The binder covers a largely nonpolar, aromatic-rich patch of its target, built from strands and the loops beside them, with acidic residues set among the greasy ones. The target is the periplasmic fimbrial chaperone of Salmonella enterica, and the binder is an antibody Fv. No binding was measured: every structure and every effect on affinity described here was computed by a predictive model.

Target sequence: MDKTHPWQTKLTLTYQSDGVIFDNPTPFYLVISNAGSKENETASGFKNLLIAPREKVTSPIKGASLGSSPVVGYVDDYGGHRLLVFTCSGNTCKVNEEKTRDAEKKANK

Starting design, heavy and light chains: VH: QVQLVQSGAEVKKPGASVKVSCRASGYTITKSVLHWVRQAPGQGLEWMGWSLPKYGMTNYTQKFQGRVTLTTDTSINTAYMELSRLRPDDTAVYYCARQGRNGDEPLGLDPWGQGTLVTVSS VL: QSVLTQPPSASGSPGQSVTISCTGTSNDVGLRDRVSWYQHHPGKAPKLMIYEVSKRLSGVPDRFSGSKSGNTASLTVSGLQAEDEADYYCNSLIGPLIYVFGGGTKLTVL

The predicted pose of the binder on its target:
Amino acid sequence: MDKTHPWQTKLTLTYQSDGVIFDNPTPFYLVISNAGSKENETASGFKNLLIAPREKVTSPIKGASLGSSPVVGYVDDYGGHRLLVFTCSGNTCKVNEEKTRDAEKKANK
Amino acid sequence: QVQLVQSGAEVKKPGASVKVSCRASGYTITKSVLHWVRQAPGQGLEWMGWSLPKYGMTNYTQKFQGRVTLTTDTSINTAYMELSRLRPDDTAVYYCARQGRNGDEPLGLDPWGQGTLVTVSS
Amino acid sequence: QSVLTQPPSASGSPGQSVTISCTGTSNDVGLRDRVSWYQHHPGKAPKLMIYEVSKRLSGVPDRFSGSKSGNTASLTVSGLQAEDEADYYCNSLIGPLIYVFGGGTKLTVL
């Protein structure tokens, strides 16, 4: 169901000394088009990611560049750019669904 | 009215490179994902990869990593697929094909270019 | 090379129905309702016929229909006509912009 992208909201980030782990625990591919500390910002050195089912990919970007509320762009089935807003606790970040819905409403208008 | 028009047939020797063009009309080529698919003689369709120029993204199947380069010239609304270190088994018809952009368009490859025959022989 | 299995050939007489199968796995055909069917006449570009399992592209006759059960998708061509003689390929969108094709089926109208 494309209106809800429940697999995309399962993406987690883990900050490490040498990069950021993008963890895809789902049976679906994820295509990541952007990562930054806010909407429309790209962390220095970020390159798009293709994350296979149940795999993790480490990006050589710094967690400090993403901060405590990173915004990640992903690609939907149609090649459209979509957003995920995260909230971090320590060095682990999970999707904040409320902030994501708010960001998506703003971006879609 | 959306159309993709490809460059003409090419004959190449093993070890050379070929660059196939795909010109879009009826839409701006950077607005949609463009796929590349080939068909060798007597074989089925083989998906090679895609480009999404708006975000600077490309992806290729593992088979083509290191040999395929997808580029776009926005000033002439044209995409390119370059295949290097050609082998005789790269002989095929190469197609570009557009991916629909949203839920109001079919989720599939439509339209396709007319195809470009690349023959690799000594 | 394909991960989706189609019969290499199928045939029928004018007016009959023919069904072409496309068998994958729970990681492709069975994962999502993202199966498409393409018609390919020799010397022409492939043409999208069916997308999202059962949706017909505008202009495609309603004698073409698609369905899916488990890990197998099917294309049925009813009221078979001479112009339906072509190669037919299924594919599955297994992730954003990630397609896998079937091996193709040559449909002959007898």

Residues are numbered sequentially along each chain. In the starting design, heavy-chain L52 and M57 (CDR-H2) lay against target V75, with M57 also reaching V31, S33 and N48, while heavy-chain Y55 met H81. In CDR-H3, the Q99 side chain hydrogen-bonded to the backbone of D77, and L107 contacted D77 and Y78. Light-chain R32 and R34 (CDR-L1) formed salt bridges with target D2 and D77, beside L31 on F28. In CDR-L3, L93, P96, L97 and I98 covered D77, Y29, V31, V75 and G79. This design was the first reference, and each candidate was compared with the reference of its moment.

## Heavy-chain G100A

The first candidate carried the substitution G100A in CDR-H3, and its predicted affinity was lower than that of the reference. G100 made only slight contact with target Y78. The model did not place the alanine with confidence, so its new surroundings cannot be described. The change adds a single methyl group, and the contacts do not show why that should matter. The starting design remained the reference.

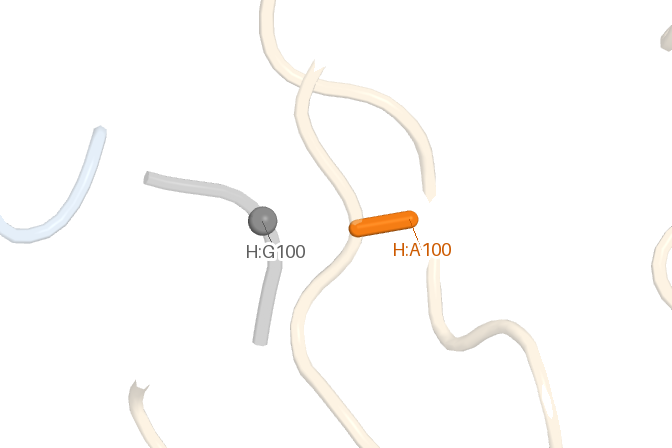
Close-up of heavy-chain G100A, with the old side chain in gray and the new one in orange; no target residue is close enough to be drawn. In every panel, a dashed line is a polar contact in that particular model; only those that persist from model to model count as bonds in the text.

## Light-chain L93E

The second candidate placed glutamate at L93 in CDR-L3, a substitution predicted to destabilize the complex strongly. The leucine had rested against target D77. No reliable position was obtained for the glutamate, but it would bring a negative charge towards an aspartate that is also negative, and repulsion is a likely reason for the loss. The reference was unchanged.

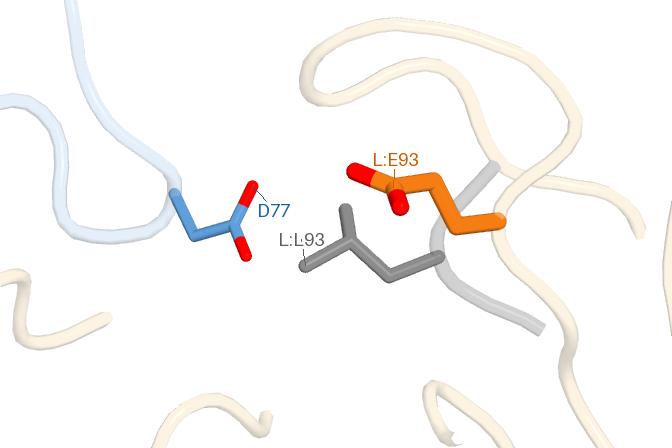
Close-up of light-chain L93E, laid onto the pose of the earlier design, with target D77.

## Heavy-chain Y55T

Y55T, in CDR-H2, was expected to enhance affinity, and it was carried forward into a new reference. Both the tyrosine and the much smaller threonine contacted target H81. Elsewhere, the side chain of heavy-chain R101 gained a hydrogen bond to the backbone of G79, while heavy-chain L52 lost its contact with V75. The smaller residue may have let the neighbouring loops settle differently, with the new hydrogen bond outweighing the lost nonpolar contact.

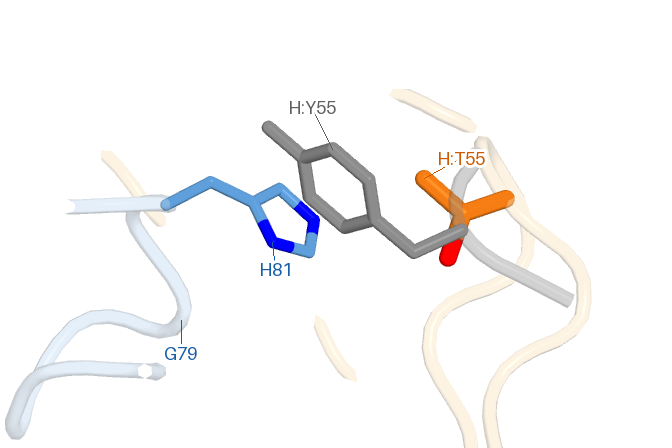
Close-up of heavy-chain Y55T, with target G79 and H81.

## Heavy-chain G100A on the new reference

The substitution G100A was tried again, now alongside T55, and the predicted effect was strongly negative. As before, the glycine had only grazed target Y78, and the alanine could not be placed reliably. The direction matched the earlier attempt and the penalty was larger. The contacts still offer no explanation, though two backgrounds now agree that even a small side chain is disfavored here. The reference kept G100.

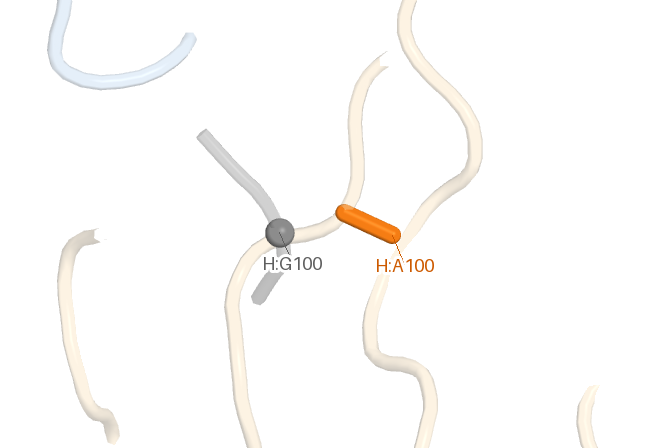
Close-up of heavy-chain G100A in the design carrying T55; no target residue is close enough to be drawn.

## Light-chain R32Y

Replacing R32 in CDR-L1 with tyrosine gave a candidate of lower predicted affinity. In the reference, the arginine contacted target W7 and F28 and formed a salt bridge with D77. The tyrosine kept both aromatic contacts but, being uncharged, could not keep the salt bridge. Loss of that charge pairing is the probable cause. R32 was retained.

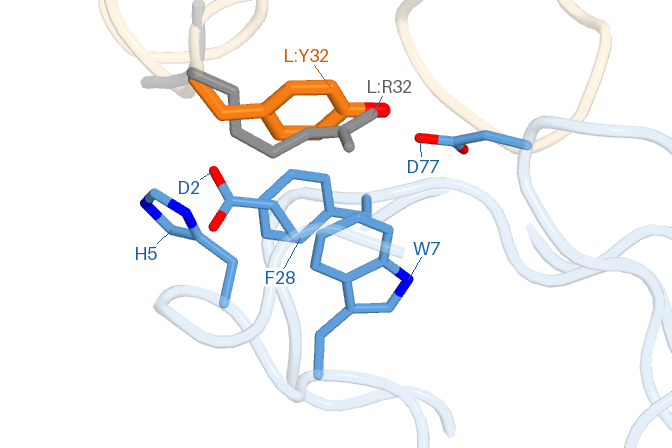
Close-up of light-chain R32Y, with target D2, H5, W7, F28 and D77.

## Heavy-chain N102S with light-chain R32A and I94Y

This candidate combined N102S in CDR-H3 with R32A in CDR-L1 and I94Y in CDR-L3, and it was predicted to destabilize the complex by a wide margin. S102 touched target Y78 as lightly as N102 had, and Y94 still lay against Y29, as the isoleucine did. The visible loss was at position 32, where alanine kept W7 but gave up F28 and the salt bridge with D77. That fits the result for R32Y, although the three substitutions were not separated. None was carried forward.

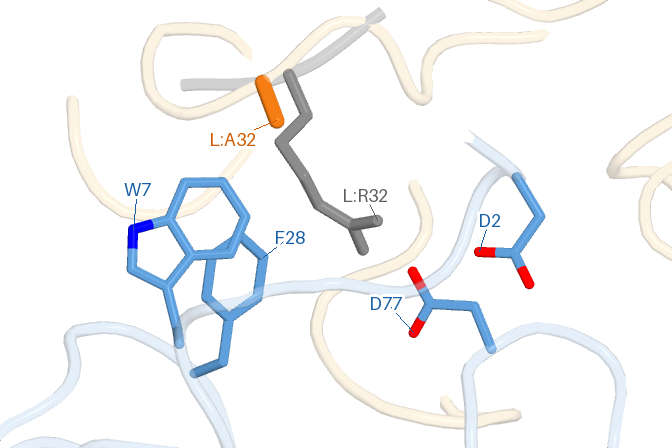
Close-up of light-chain R32A, with target D2, W7, F28 and D77.

## Light-chain N27Q, L93M and I94V

Three light-chain substitutions were made together, N27Q in CDR-L1 with L93M and I94V in CDR-L3, and predicted affinity was higher. All three entered the reference. N27 had made slight contact with target P27, whereas the longer Q27 reached P53. M93 remained against D77 and V94 against Y29, so both positions stayed nonpolar and kept their partners. The added contact at P53 may have helped, but the gain belongs to the set and cannot be assigned to one member.

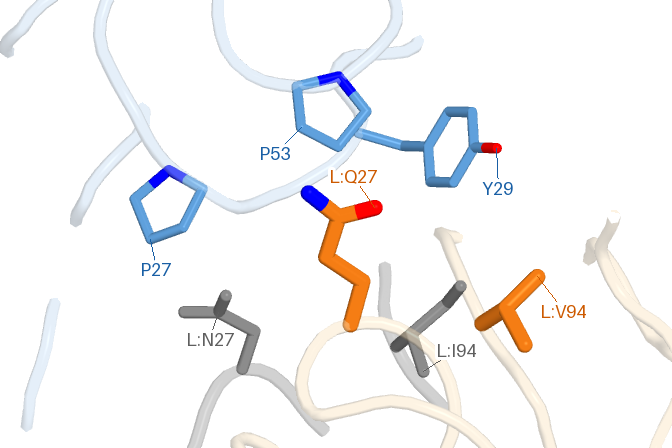
Close-up of light-chain N27Q and I94V, with target P27, Y29 and P53.

## Heavy-chain G103D

G103D, in CDR-H3, left the predicted affinity essentially unchanged. The glycine had only brushed target Y78, and the aspartate made fuller contact with it. That extra contact brought no predicted benefit, possibly because a negative charge is poorly suited to a surface that has D76 and D77 close by in sequence. G103 stayed in the reference.

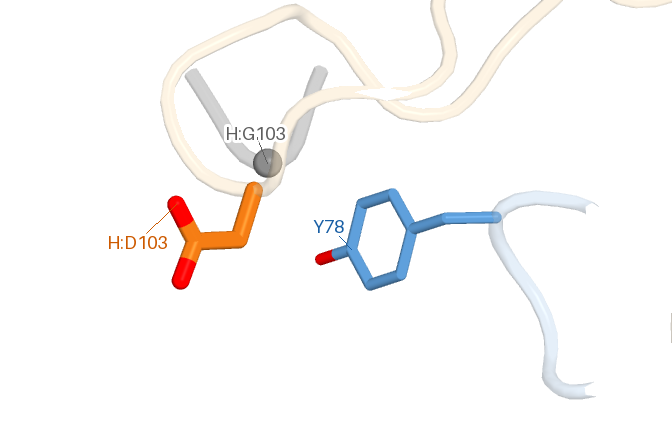
Close-up of heavy-chain G103D, with target Y78.

## Heavy-chain G103R

At the same position, the substitution G103R was predicted to stabilize the complex, and it was carried forward. Like the aspartate, the arginine contacted target Y78 more fully than glycine did, so contact alone does not separate the two. The difference in charge may: a positive side chain should be more welcome near the target's aspartates, although no salt bridge from R103 was seen.

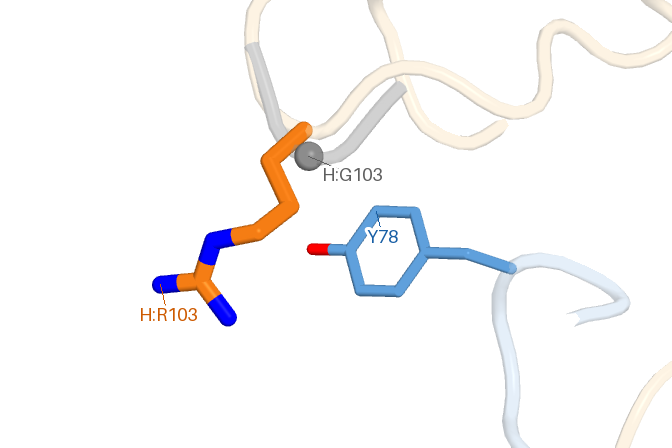
Close-up of heavy-chain G103R, with target Y78.

## Light-chain L97F

With phenylalanine in place of L97 in CDR-L3, the candidate had a far lower predicted affinity. The new side chain kept the leucine's contacts with target V75 and G79, but its neighbours did not keep theirs: heavy-chain L52 lost G79, and light-chain P96 lost W7 and Y29. The bulkier aromatic ring probably disturbed the fit around it. L97 was kept.

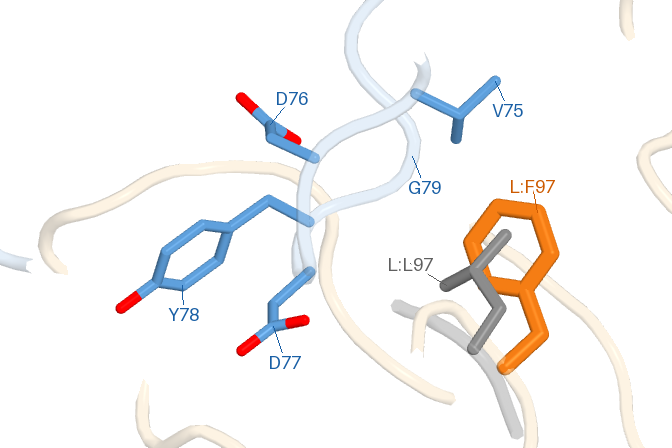
Close-up of light-chain L97F, with target V75, D76, D77, Y78 and G79.

## Light-chain G95L

The substitution G95L, also in CDR-L3, was expected to reduce affinity greatly. G95 had lightly touched target Y29 and D77, and the leucine rested on Y29. Several hydrogen bonds appeared, from the backbones of heavy-chain R103 and E105 to Y78, and from the light-chain Q27 side chain to the backbone of P27. Against these, heavy-chain L52 lost G79, and M57 lost S33 and N48. The added bulk may have shifted the CDR-H2 contacts, a cost the new hydrogen bonds did not repay. The reference kept G95.

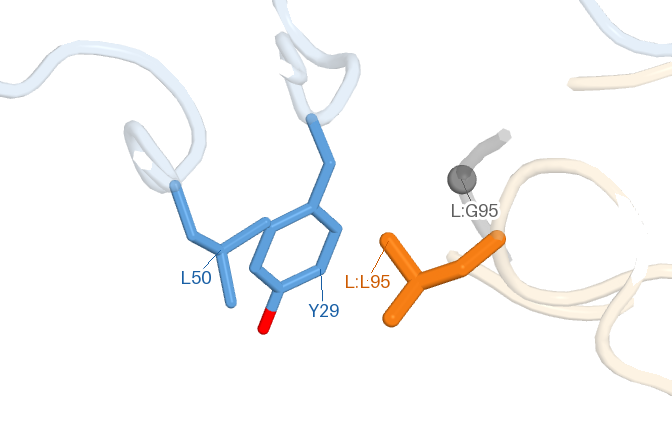
Close-up of light-chain G95L, with target Y29 and L50.

## Heavy-chain L52Y

L52Y, in CDR-H2, had a negative predicted effect. The leucine had lain against target G79 and H81, and the tyrosine met both only weakly. The hydrogen bond from the heavy-chain R101 side chain to the backbone of G79 was lost as well. The larger, more polar side chain seems to suit this spot less well than a compact nonpolar one. L52 was retained.

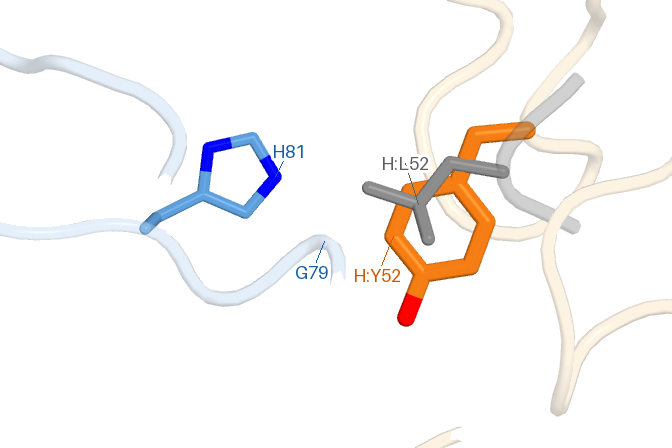
Close-up of heavy-chain L52Y, with target G79 and H81.

## Heavy-chain R103M and L107F with light-chain R32V

This candidate joined R103M and L107F in CDR-H3 to R32V in CDR-L1, and its predicted affinity fell far below that of the reference. M103 still contacted target Y78, F107 still contacted D77 and Y78, and V32 still contacted F28. What disappeared was the salt bridge between R32 and D77. Two positive charges were removed at once, which plausibly weakened the match to an acidic stretch, but the share of each substitution is unknown. All three were set aside.

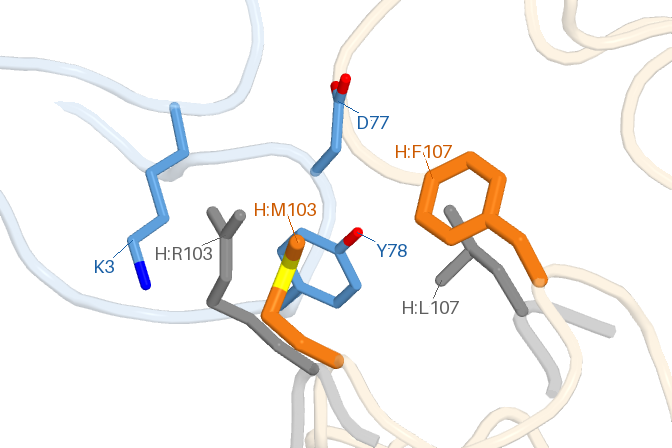
Close-up of heavy-chain R103M and L107F, with target K3, D77 and Y78.

## Light-chain L31R

For L31R, in CDR-L1, the model predicted no appreciable change in affinity. Leucine and arginine both contacted target P27 and F28, and no salt bridge was gained. The unchanged contacts agree with the neutral result. L31 remained in the reference.

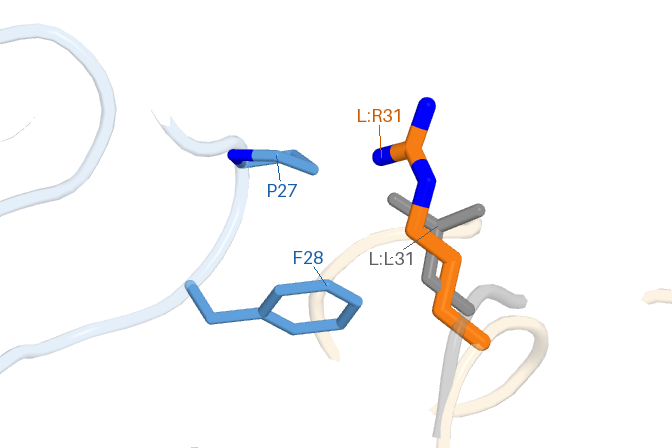
Close-up of light-chain L31R, with target P27 and F28.

## Heavy-chain Q99V with light-chain G95S and L97P

Q99V in CDR-H3 was combined with G95S and L97P in CDR-L3, and the candidate was predicted to be much less stable as a complex. The Q99 side chain had hydrogen-bonded to the backbone of target D77, which valine's nonpolar side chain cannot do. L97 had contacted V75 and G79, and G95 had touched Y29 and D77 lightly. None of the three new residues was placed with confidence, so their separate effects remain open. The reference did not change.

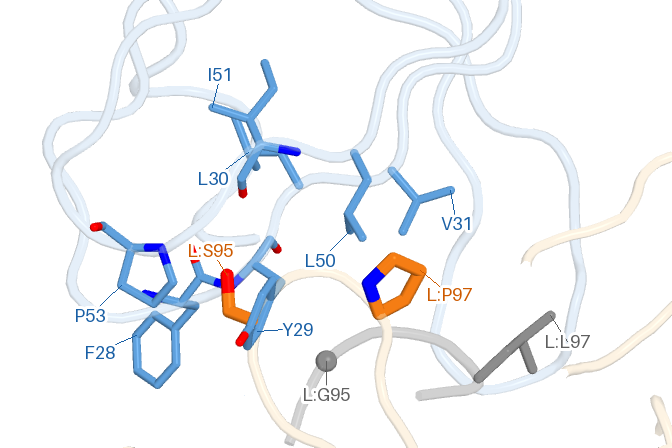
Close-up of light-chain L97P and G95S, laid onto the pose of the earlier design, with target F28, Y29, L30, V31, L50, I51 and P53.

## Light-chain P96M

P96M, in CDR-L3, was predicted to reduce affinity severely. The proline had contacted target W7, Y29, V31, V75 and D76. Methionine kept most of these and added L30 and Y74, but lost Y29. Light-chain L97 gained D77, while Q27 lost P53. Both residues are nonpolar and the contacts are similar in extent, so they do not account for so large a drop. P96 was retained.

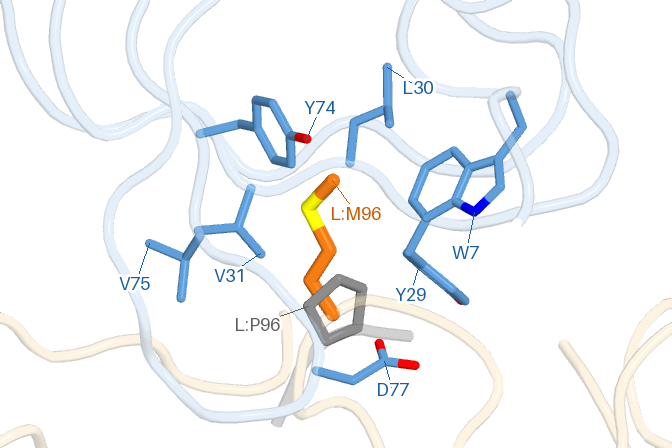
Close-up of light-chain P96M, with target W7, Y29, L30, V31, Y74, V75 and D77.

## The final design

The best design overall was therefore the reference set by G103R. It carried heavy-chain Y55T and G103R with light-chain N27Q, L93M and I94V, and its predicted affinity was far higher than that of the starting design. In its confidently modelled interface, T55 also hydrogen-bonded to target H81.

Final design, heavy and light chains: VH: QVQLVQSGAEVKKPGASVKVSCRASGYTITKSVLHWVRQAPGQGLEWMGWSLPKTGMTNYTQKFQGRVTLTTDTSINTAYMELSRLRPDDTAVYYCARQGRNRDEPLGLDPWGQGTLVTVSS VL: QSVLTQPPSASGSPGQSVTISCTGTSQDVGLRDRVSWYQHHPGKAPKLMIYEVSKRLSGVPDRFSGSKSGNTASLTVSGLQAEDEADYYCNSMVGPLIYVFGGGTKLTVL

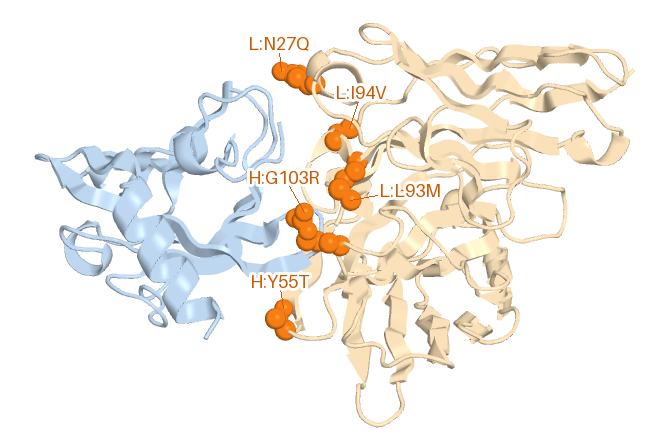
The whole final complex, with the target in pale blue, the binder in pale orange and the side chains that differ from the start as orange spheres.

## What this target wants from a binder

The predictions favor a nonpolar core ringed by positive charge. Light-chain P96 and L97 serve the core, over W7, Y29, V31, V75 and G79; phenylalanine at 97 and methionine at 96 were each strongly disfavored. Heavy-chain L52 is best left a compact nonpolar residue against G79 and H81, where threonine at 55 was preferred to tyrosine.

Around D77, the predictions favor arginine at light-chain 32, since every candidate without it fared worse, though only R32Y tested the position alone. Arginine at heavy-chain 103 was preferred to glycine or aspartate. Light-chain 93 should avoid negative charge; methionine was accepted there as part of a favorable set. The hydrogen bond from heavy-chain Q99 to the D77 backbone looks worth keeping, although its loss was seen only in combination.

Glycine is favored at heavy-chain 100 and light-chain 95, where added side chains were predicted to cost affinity; the evidence from G95S is shared with two other substitutions. Light-chain 31 tolerated either leucine or arginine. Heavy-chain M57 and light-chain R34 and I98 also contact the target, but they were never varied, so their importance is untested.